# Reshaping a minibinder against an archaeal transposase

Our target was an IS200/IS605 family transposase from a Candidatus Woesearchaeota archaeon.

Target sequence: MENTYLNFNHSIGTNFWHLEWCPKYRYKIFRKEKNKNFCIIALYEAAKRYEIEFKTLNVQEDHLHAVASHLHAVASLPKGMSDVKAVNLLKGFTSFLLFRLVSNFRKRYPKGYLWSQGYFSATVGFSDLEKTIDYVNNQDAHHCLVSN

Starting binder: MDEKEKLQFKLFLRYPKFLKGMSKETIRKFLSLLGYSEESIEFVIKQLENKSPEEIEKLRKILIDEGVIPKE

Co-folded model of the target and the binder:
């Protein structure tokens, strides 16, 4: 029996997740700001459709370190949704839209797999929520300061 | 303001900074793929073309005060 306290309305901070994943082959697919914006909007639209709430969301590109694009988020998941389900829904929705919006992605991903299969997830305790949100947000601020 | 118009302004104001740099063709394709009607898409395009950033922020404040969109 799953405990309803692990669901959104009955648990102190137990349904908050730190999520990370990256494109297959770790290409820098979000170097163009337009493509990053497509991904961000697609994620918020997917979240609305699947009743996922992003507490924060960061789609990163780091030009200085040759690090691939990657996504960081802190999200609240609806009752009965696993982190596996949430990530699969978000990956599927964004992949569908991005392949149709960005024509060169089909060239880079001819088999149609935009995202790497793996992802990182960790539950975020209620007392750690704001610290985790700040950590995810400060990734963008750090990169913006470096890019000056 | 009727309910249809409220929904159209909510859509327009949800993503204006992300949409502003896109061509009309791109906006149409993107919002159509998201399932928005042609009527709402053309509304958003018209607002983006016809409003300065100052006018957009004035409109946002008005709609927040009326409870159409959240304060954030």
């Amino acid at each position: 029996m799953e405990n309803t306290y692990l669901n959104f309305n009955h648990s102190i901070g137990t349904n908050f997740w730190h999520l990370e994943w990256c494109p297959k082959y770790r290409y820098k697919i979000f170097r163009k700001e337009k493509n990053k914006n497509f991904c961000i909007i697609a994620l918020y639209e997917a979240a609305k459709r699947y009743e996922i709430e992003f507490k924060t969301l960061n789609v990163q590109e780091d030009h200085l370190h040759a690090v691939a694009s990657h996504l960081h988020a802190v999200a609240s998941l609806p009752k009965g949704m696993s982190d596996v389900k949430a990530v699969n829904l978000l990956k599927g929705f964004t992949s569908f839209l991005l392949f149709r919006l960005v024509s060169n992605f089909r060239k880079r991903y001819p088999k149609g797999y935009l995202w790497s299969q793996g992802y990182f997830s960790a539950t975020v305790g209620f007392s750690d929520l704001e610290k985790t949100i700040d950590y995810v947000n400060n990734q963008d601020a750090h990169h913006c300061l470096v890019s000056n | 303001m009727d309910e249809k118009e409220k929904l159209q302004f909510k859509l327009f104001l949800r993503y204006p900074k992300f949409l502003k740099g896109m061509s009309k063709e791109t906006i149409r394709k993107f919002l159509s793929l998201l399932g928005y009607s042609e009527e709402s898409i053309e509304f958003v395009i018209k607002q983006l073309e016809n409003k300065s950033p100052e006018e957009i922020e004035k409109l946002r404040k008005i709609l927040i005060d009326e409870g159409v969109i959240p304060k954030e």

All the structures and binding outcomes here were computed, and none was measured.

## 1. V68E and E72L

We began with V68E and E72L in the binder's tail, which gave a far better predicted binder. E72 had made no lasting contact, whereas L72 lay against target Y44. Position 68 stayed off the interface. Elsewhere, binder F18 gained a backbone hydrogen bond to target N37, and binder R14 no longer sat near the like-charged target K48.

Leucine against an aromatic ring plausibly helped, though neither substitution was tested alone. This mutant became the current lead.

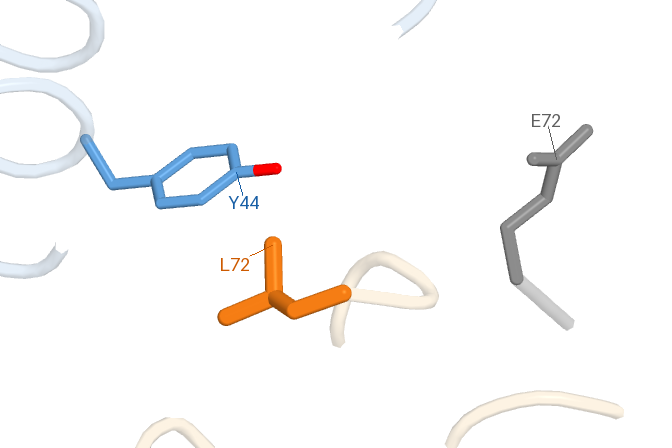
E72L beside target Y44, with the old binder laid onto the new pose, the old side chain gray, the new one orange and the target blue. Throughout, dashed lines are the polar contacts of just the one model drawn; the text counts only contacts that most of the models share.

## 2. F18L and I64V

With F18L in helix 1 and I64V in helix 4, the design was more likely to bind, by the model. L18 kept phenylalanine's packing on target N37, I40 and I41 and its backbone hydrogen bond, while position 64 remained out of contact. The contacts did not explain the gain, but both substitutions were carried forward.

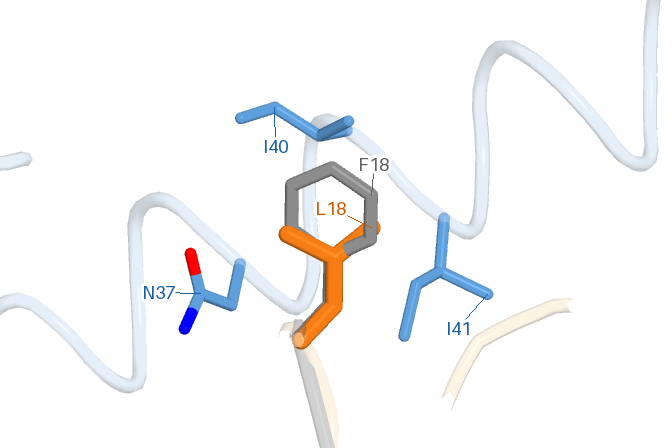
F18L with target N37, I40 and I41.

## 3. L18V and F30L

Next came L18V and, in helix 2, F30L, making a poorer predicted binder than the current lead. V18 lost target I40 and the backbone bond to N37. L30 reached only target I41, where phenylalanine had also covered F38 and L101, and binder L19 came away from I41. The smaller side chains probably left this hydrophobic surface underfilled.

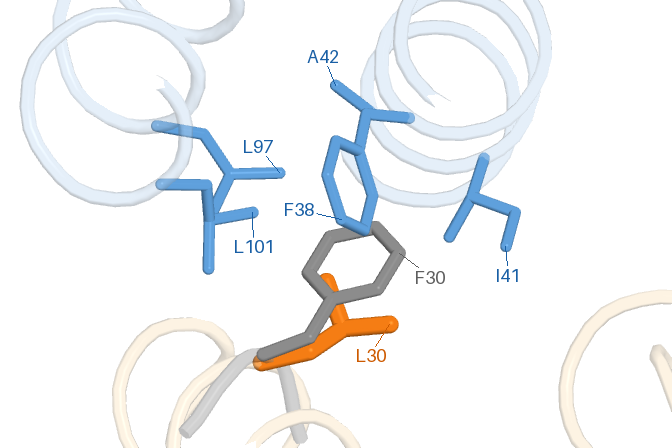
F30L among target F38, I41, A42, L97 and L101.

## 4. K29L and Y36D

K29L in helix 2 and Y36D in the following loop were predicted to destabilize the complex greatly. L29 still touched target L101 but lacked lysine's hydrogen bond to the backbone of target R100. D36 gave up tyrosine's packing and hydrogen bond with target E45, a fellow acid that may have repelled it. Either loss could have mattered.

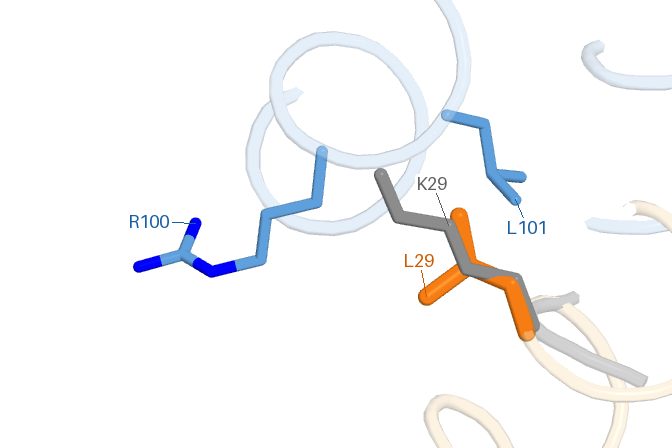
K29L next to target R100 and L101.

## 5. Y15L and L34V

Pairing Y15L in helix 1 with L34V in helix 2 made binding far less likely, by the model. In the current lead, Y15 packed against target I41, Y44 and E45 and hydrogen-bonded to E45, while L34 met target E45, F93 and L97. The mutant could not be placed reliably, so shortened reach was only a possible explanation.

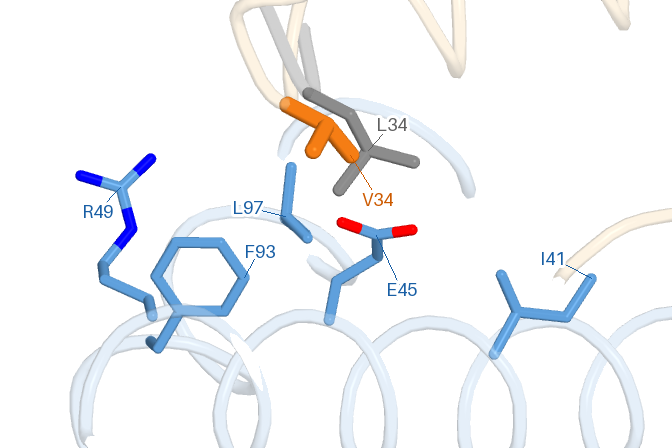
L34V with target I41, E45, R49, F93 and L97.

## 6. M22F

A single substitution, M22F in the loop between helices 1 and 2, produced a much poorer predicted binder. Phenylalanine touched target K34 and F38 just as methionine had, so no lost partner accounted for the drop. Perhaps a rigid ring fitted this spot less well than an aliphatic chain.

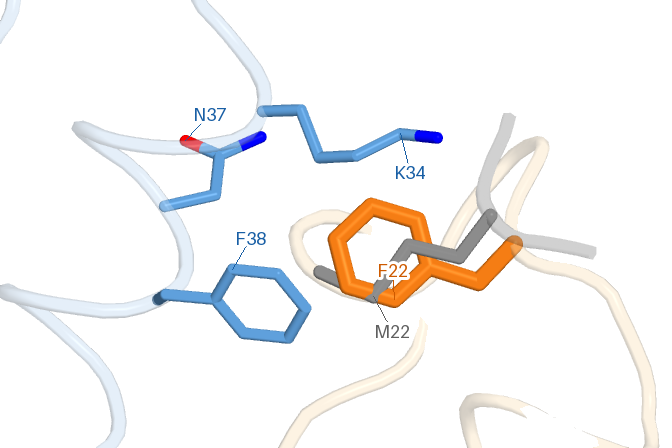
M22F near target K34, N37 and F38.

## 7. Y15I and F30M

The model rated the mutant carrying Y15I and F30M far less likely to bind. No dependable bound arrangement emerged. Both original rings had rested on target I41, with Y15 also hydrogen-bonding to target E45 and F30 extending to target F38 and L101. Removing them together may have taken away too much packing surface.

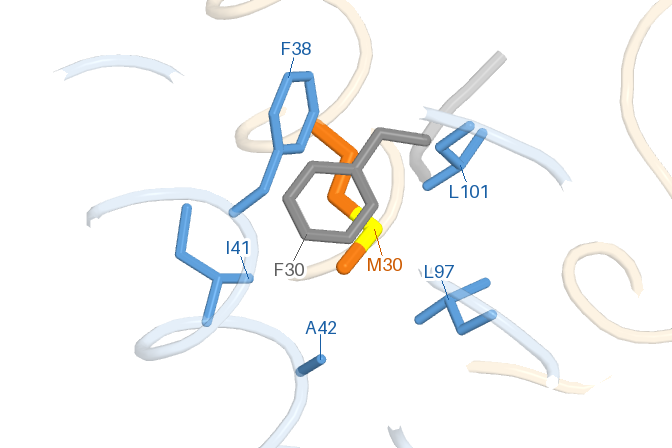
F30M among target F38, I41, A42, L97 and L101.

## 8. R14K and L72W

For R14K in helix 1 with L72W at the C-terminus, the prediction was a strongly destabilized complex. K14 preserved arginine's salt bridge to target E45 but sat close to target K48. W72, like leucine, leaned on target Y44. Repulsion between the lysines or tryptophan's bulk could have been responsible.

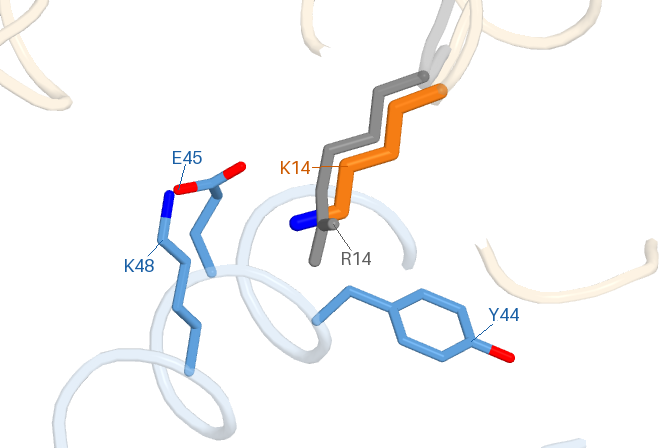
R14K beside target Y44, E45 and K48.

## 9. Y15F and L33A

Y15F, together with L33A in helix 2, yielded a far poorer predicted binder. Its placement was uncertain, so we could reason only from the old contacts. Phenylalanine lacked tyrosine's hydroxyl for bonding to target E45, and alanine was probably too short to replace leucine against target L97, R100 and L101.

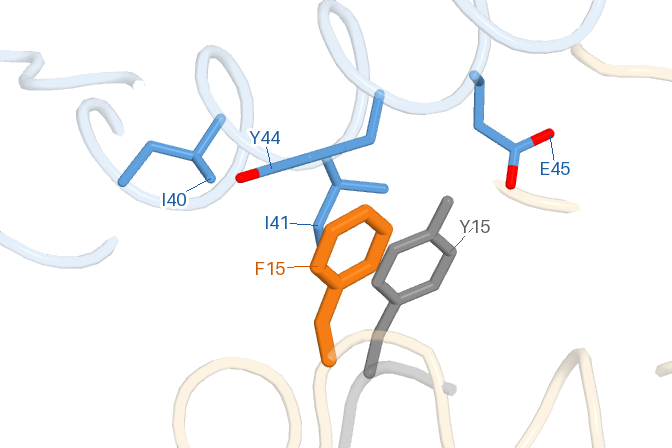
Y15F with target I40, I41, Y44 and E45, the mutant laid onto the earlier design's pose.

## 10. L18F and L34K

Restoring phenylalanine through L18F while adding L34K left the design much less likely to bind, by the model. It had no convincing position on the target. Since earlier designs had accommodated F18, suspicion fell, without proof, on the binder's new lysine, a charge where leucine had met the hydrophobic target residues F93 and L97.

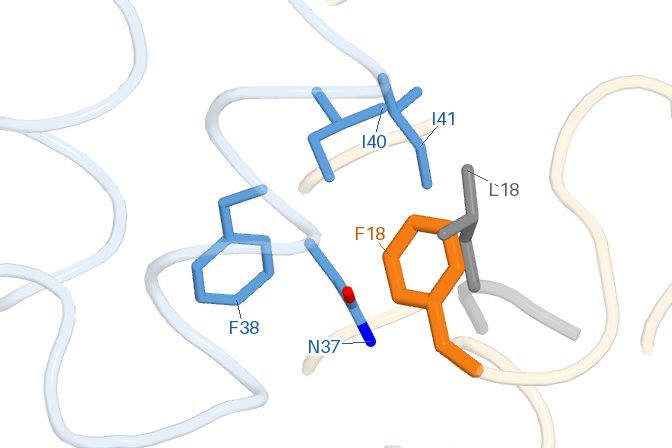
L18F with target N37, F38, I40 and I41, the mutant overlaid on the earlier design's pose.

## 11. L18I and L34F

L18I and L34F were predicted to destabilize the complex severely. Again, the new contacts could not be trusted. Isoleucine's branching may have disturbed the fit against target N37, I40 and I41, or phenylalanine may have crowded the space beside target F93 and L97.

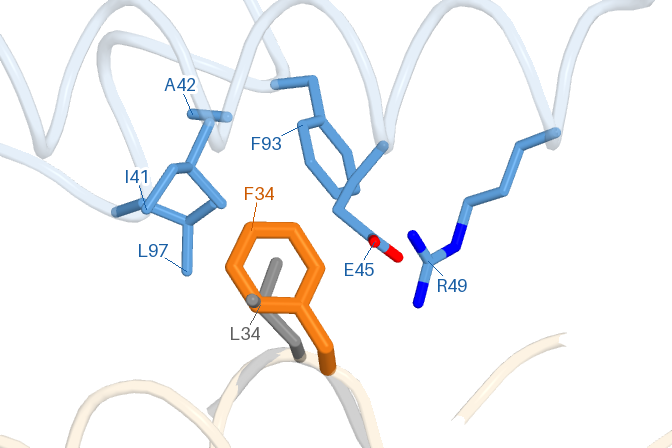
L34F with target I41, A42, E45, R49, F93 and L97, the mutant laid onto the earlier design's pose.

## 12. L18Y and T26A

Combining L18Y with T26A in helix 2 gave a poorer predicted binder. Y18 retained leucine's contacts with target N37, I40 and I41, but A26 only grazed target F38, against which threonine had packed. That thinner contact was a plausible cause, although tyrosine's size could also have contributed.

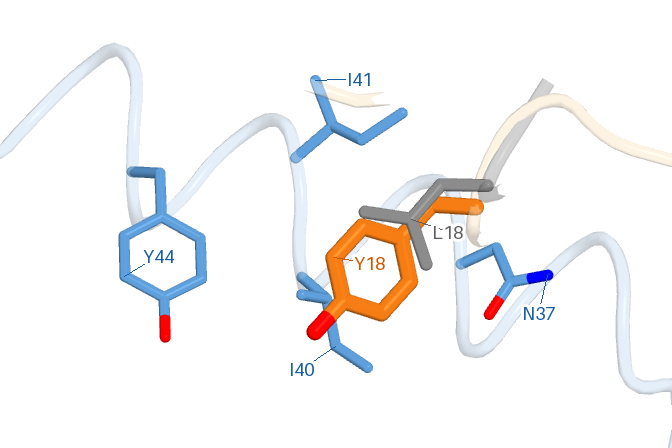
L18Y beside target N37, I40, I41 and Y44.

## 13. Y15F and T26F

Y15F returned, now with T26F, and by the model binding was far less likely. No reliable complex was found. The tyrosine hydroxyl was again unavailable to target E45, and a large ring replaced the threonine beside target F38. Both Y15F mutants had fared badly, which suggested a role for the hydroxyl without isolating it.

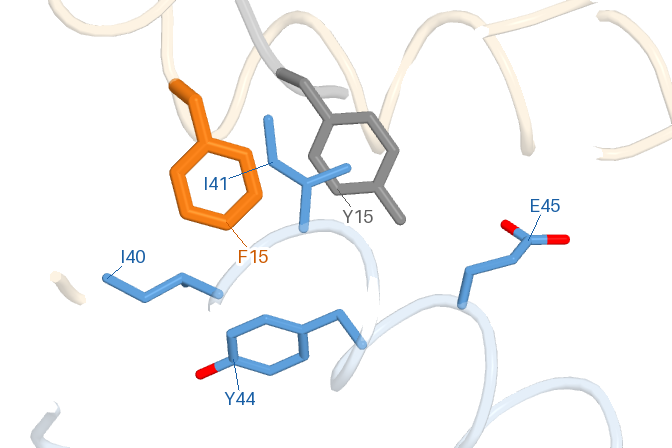
Y15F near target I40, I41, Y44 and E45.

## 14. L31F

On its own, L31F in helix 2 was predicted to stabilize the complex. Neither leucine nor phenylalanine made sustained contact with the target, so the interface offered no explanation. The larger side chain might have steadied the binder's own fold. This mutant became the current lead.

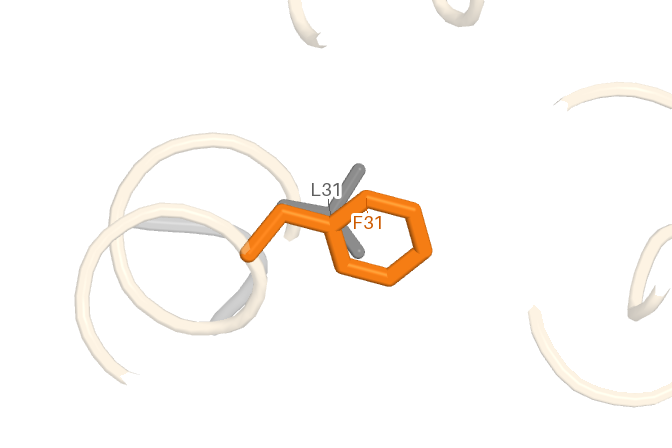
L31F, with no target residue close enough to be drawn.

## 15. M22K

Back in the loop, M22K made a much poorer predicted binder than the current lead. Lysine kept contact with target F38 but lost target K34, and binder L18 lost its backbone hydrogen bond to target N37. A positive charge was probably unwelcome so near the target's own lysine.

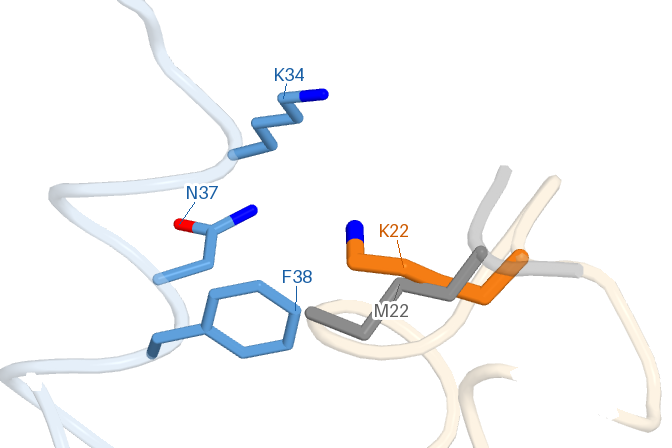
M22K with target K34, N37 and F38.

## 16. M22L

At the same position, M22L left predicted binding essentially unchanged. Leucine maintained the packing on target K34 and F38, although binder K29 slipped off target L101. Set beside M22F and M22K, this suggested a preference for an uncharged aliphatic chain. The current lead kept methionine.

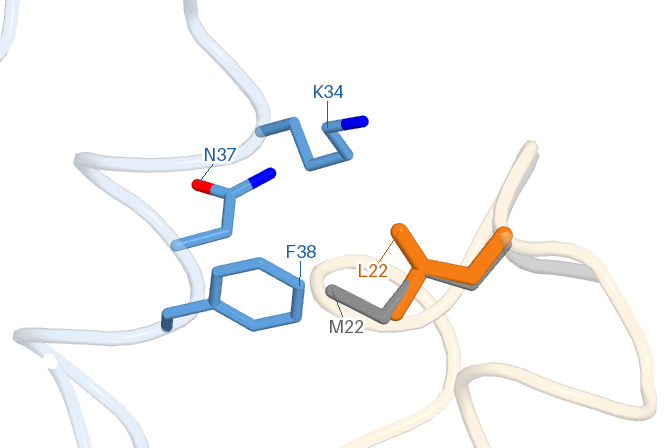
M22L beside target K34, N37 and F38.

## 17. L18D

With L18D alone, the model predicted a greatly destabilized complex. Aspartate still touched target N37 and I41 but lost I40 and the backbone bond to N37. Binder R14 also lost its salt bridge to target E45, and binder M22 parted from target K34. The likely cost was pressing a charge against the target's isoleucines.

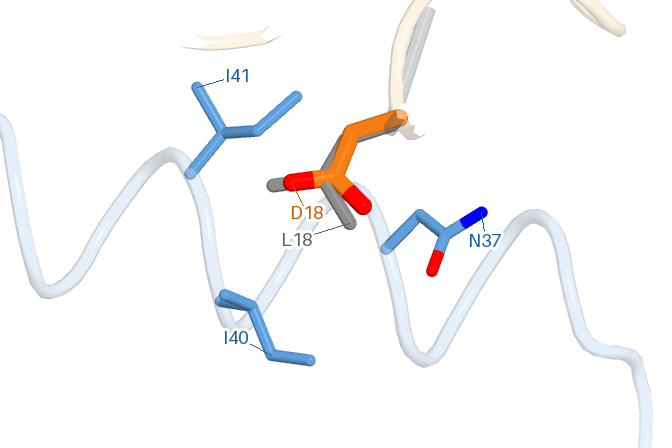
L18D against target N37, I40 and I41.

## 18. R14M and L18T

The mutant with R14M and L18T was far less likely to bind, by the model. M14 traded the salt bridge with target E45 for packing on target Y44. T18 hydrogen-bonded to target N37 but left I40 and I41, and binder Y15 lost its hold on target Y44 and E45. The new contacts apparently could not repay those losses.

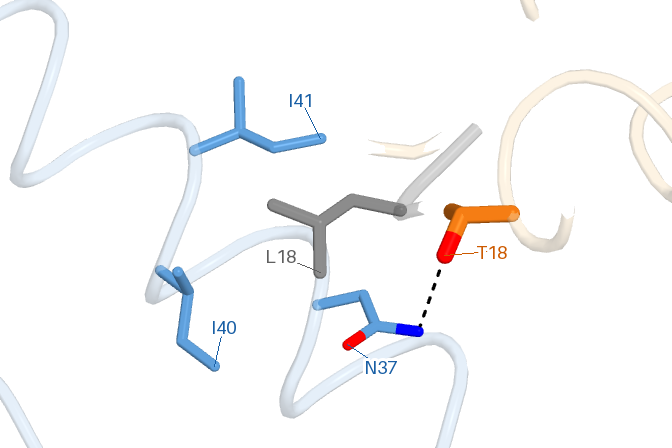
L18T with target N37, I40 and I41.

## What this target wants from a binder

The best design overall was mutant 14, a far better predicted binder than the start, with a confidently modelled interface. It carried F18L, L31F, I64V, V68E and E72L.

Final sequence: MDEKEKLQFKLFLRYPKLLKGMSKETIRKFFSLLGYSEESIEFVIKQLENKSPEEIEKLRKILVDEGEIPKL

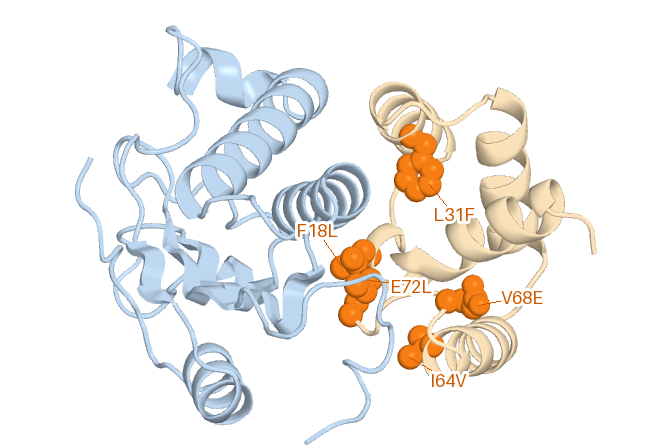
The whole final complex, with the target pale blue, the binder pale orange and side chains that differ from the start as orange spheres.

The predictions favored well-fitted hydrophobic cover for the target's helices. Binder L18, L19 and F30 gathered around target I41, binder M22 and T26 covered target F38, and binder L33 and L34 met the patch formed by target F93, L97 and L101. Single substitutions supported methionine or leucine at binder position 22, leucine over aspartate at 18, and phenylalanine at 31, outside the interface.

The favored designs also surrounded target E45 with polar partners: a salt bridge from binder R14 and hydrogen bonds from binder Y15 and Y36. Binder K29 bonded to the backbone of target R100, and binder L72 rested on target Y44. Evidence for these came from paired substitutions, so their individual worth remained uncertain.

What should we avoid? The predictions argued against an acid at binder position 18 and against lysine or phenylalanine at 22. More tentatively, they discouraged shrinking the binder's T26, F30 or L33, or replacing its Y15 or L34, since every mutant that changed either of those two lost a reliable bound structure.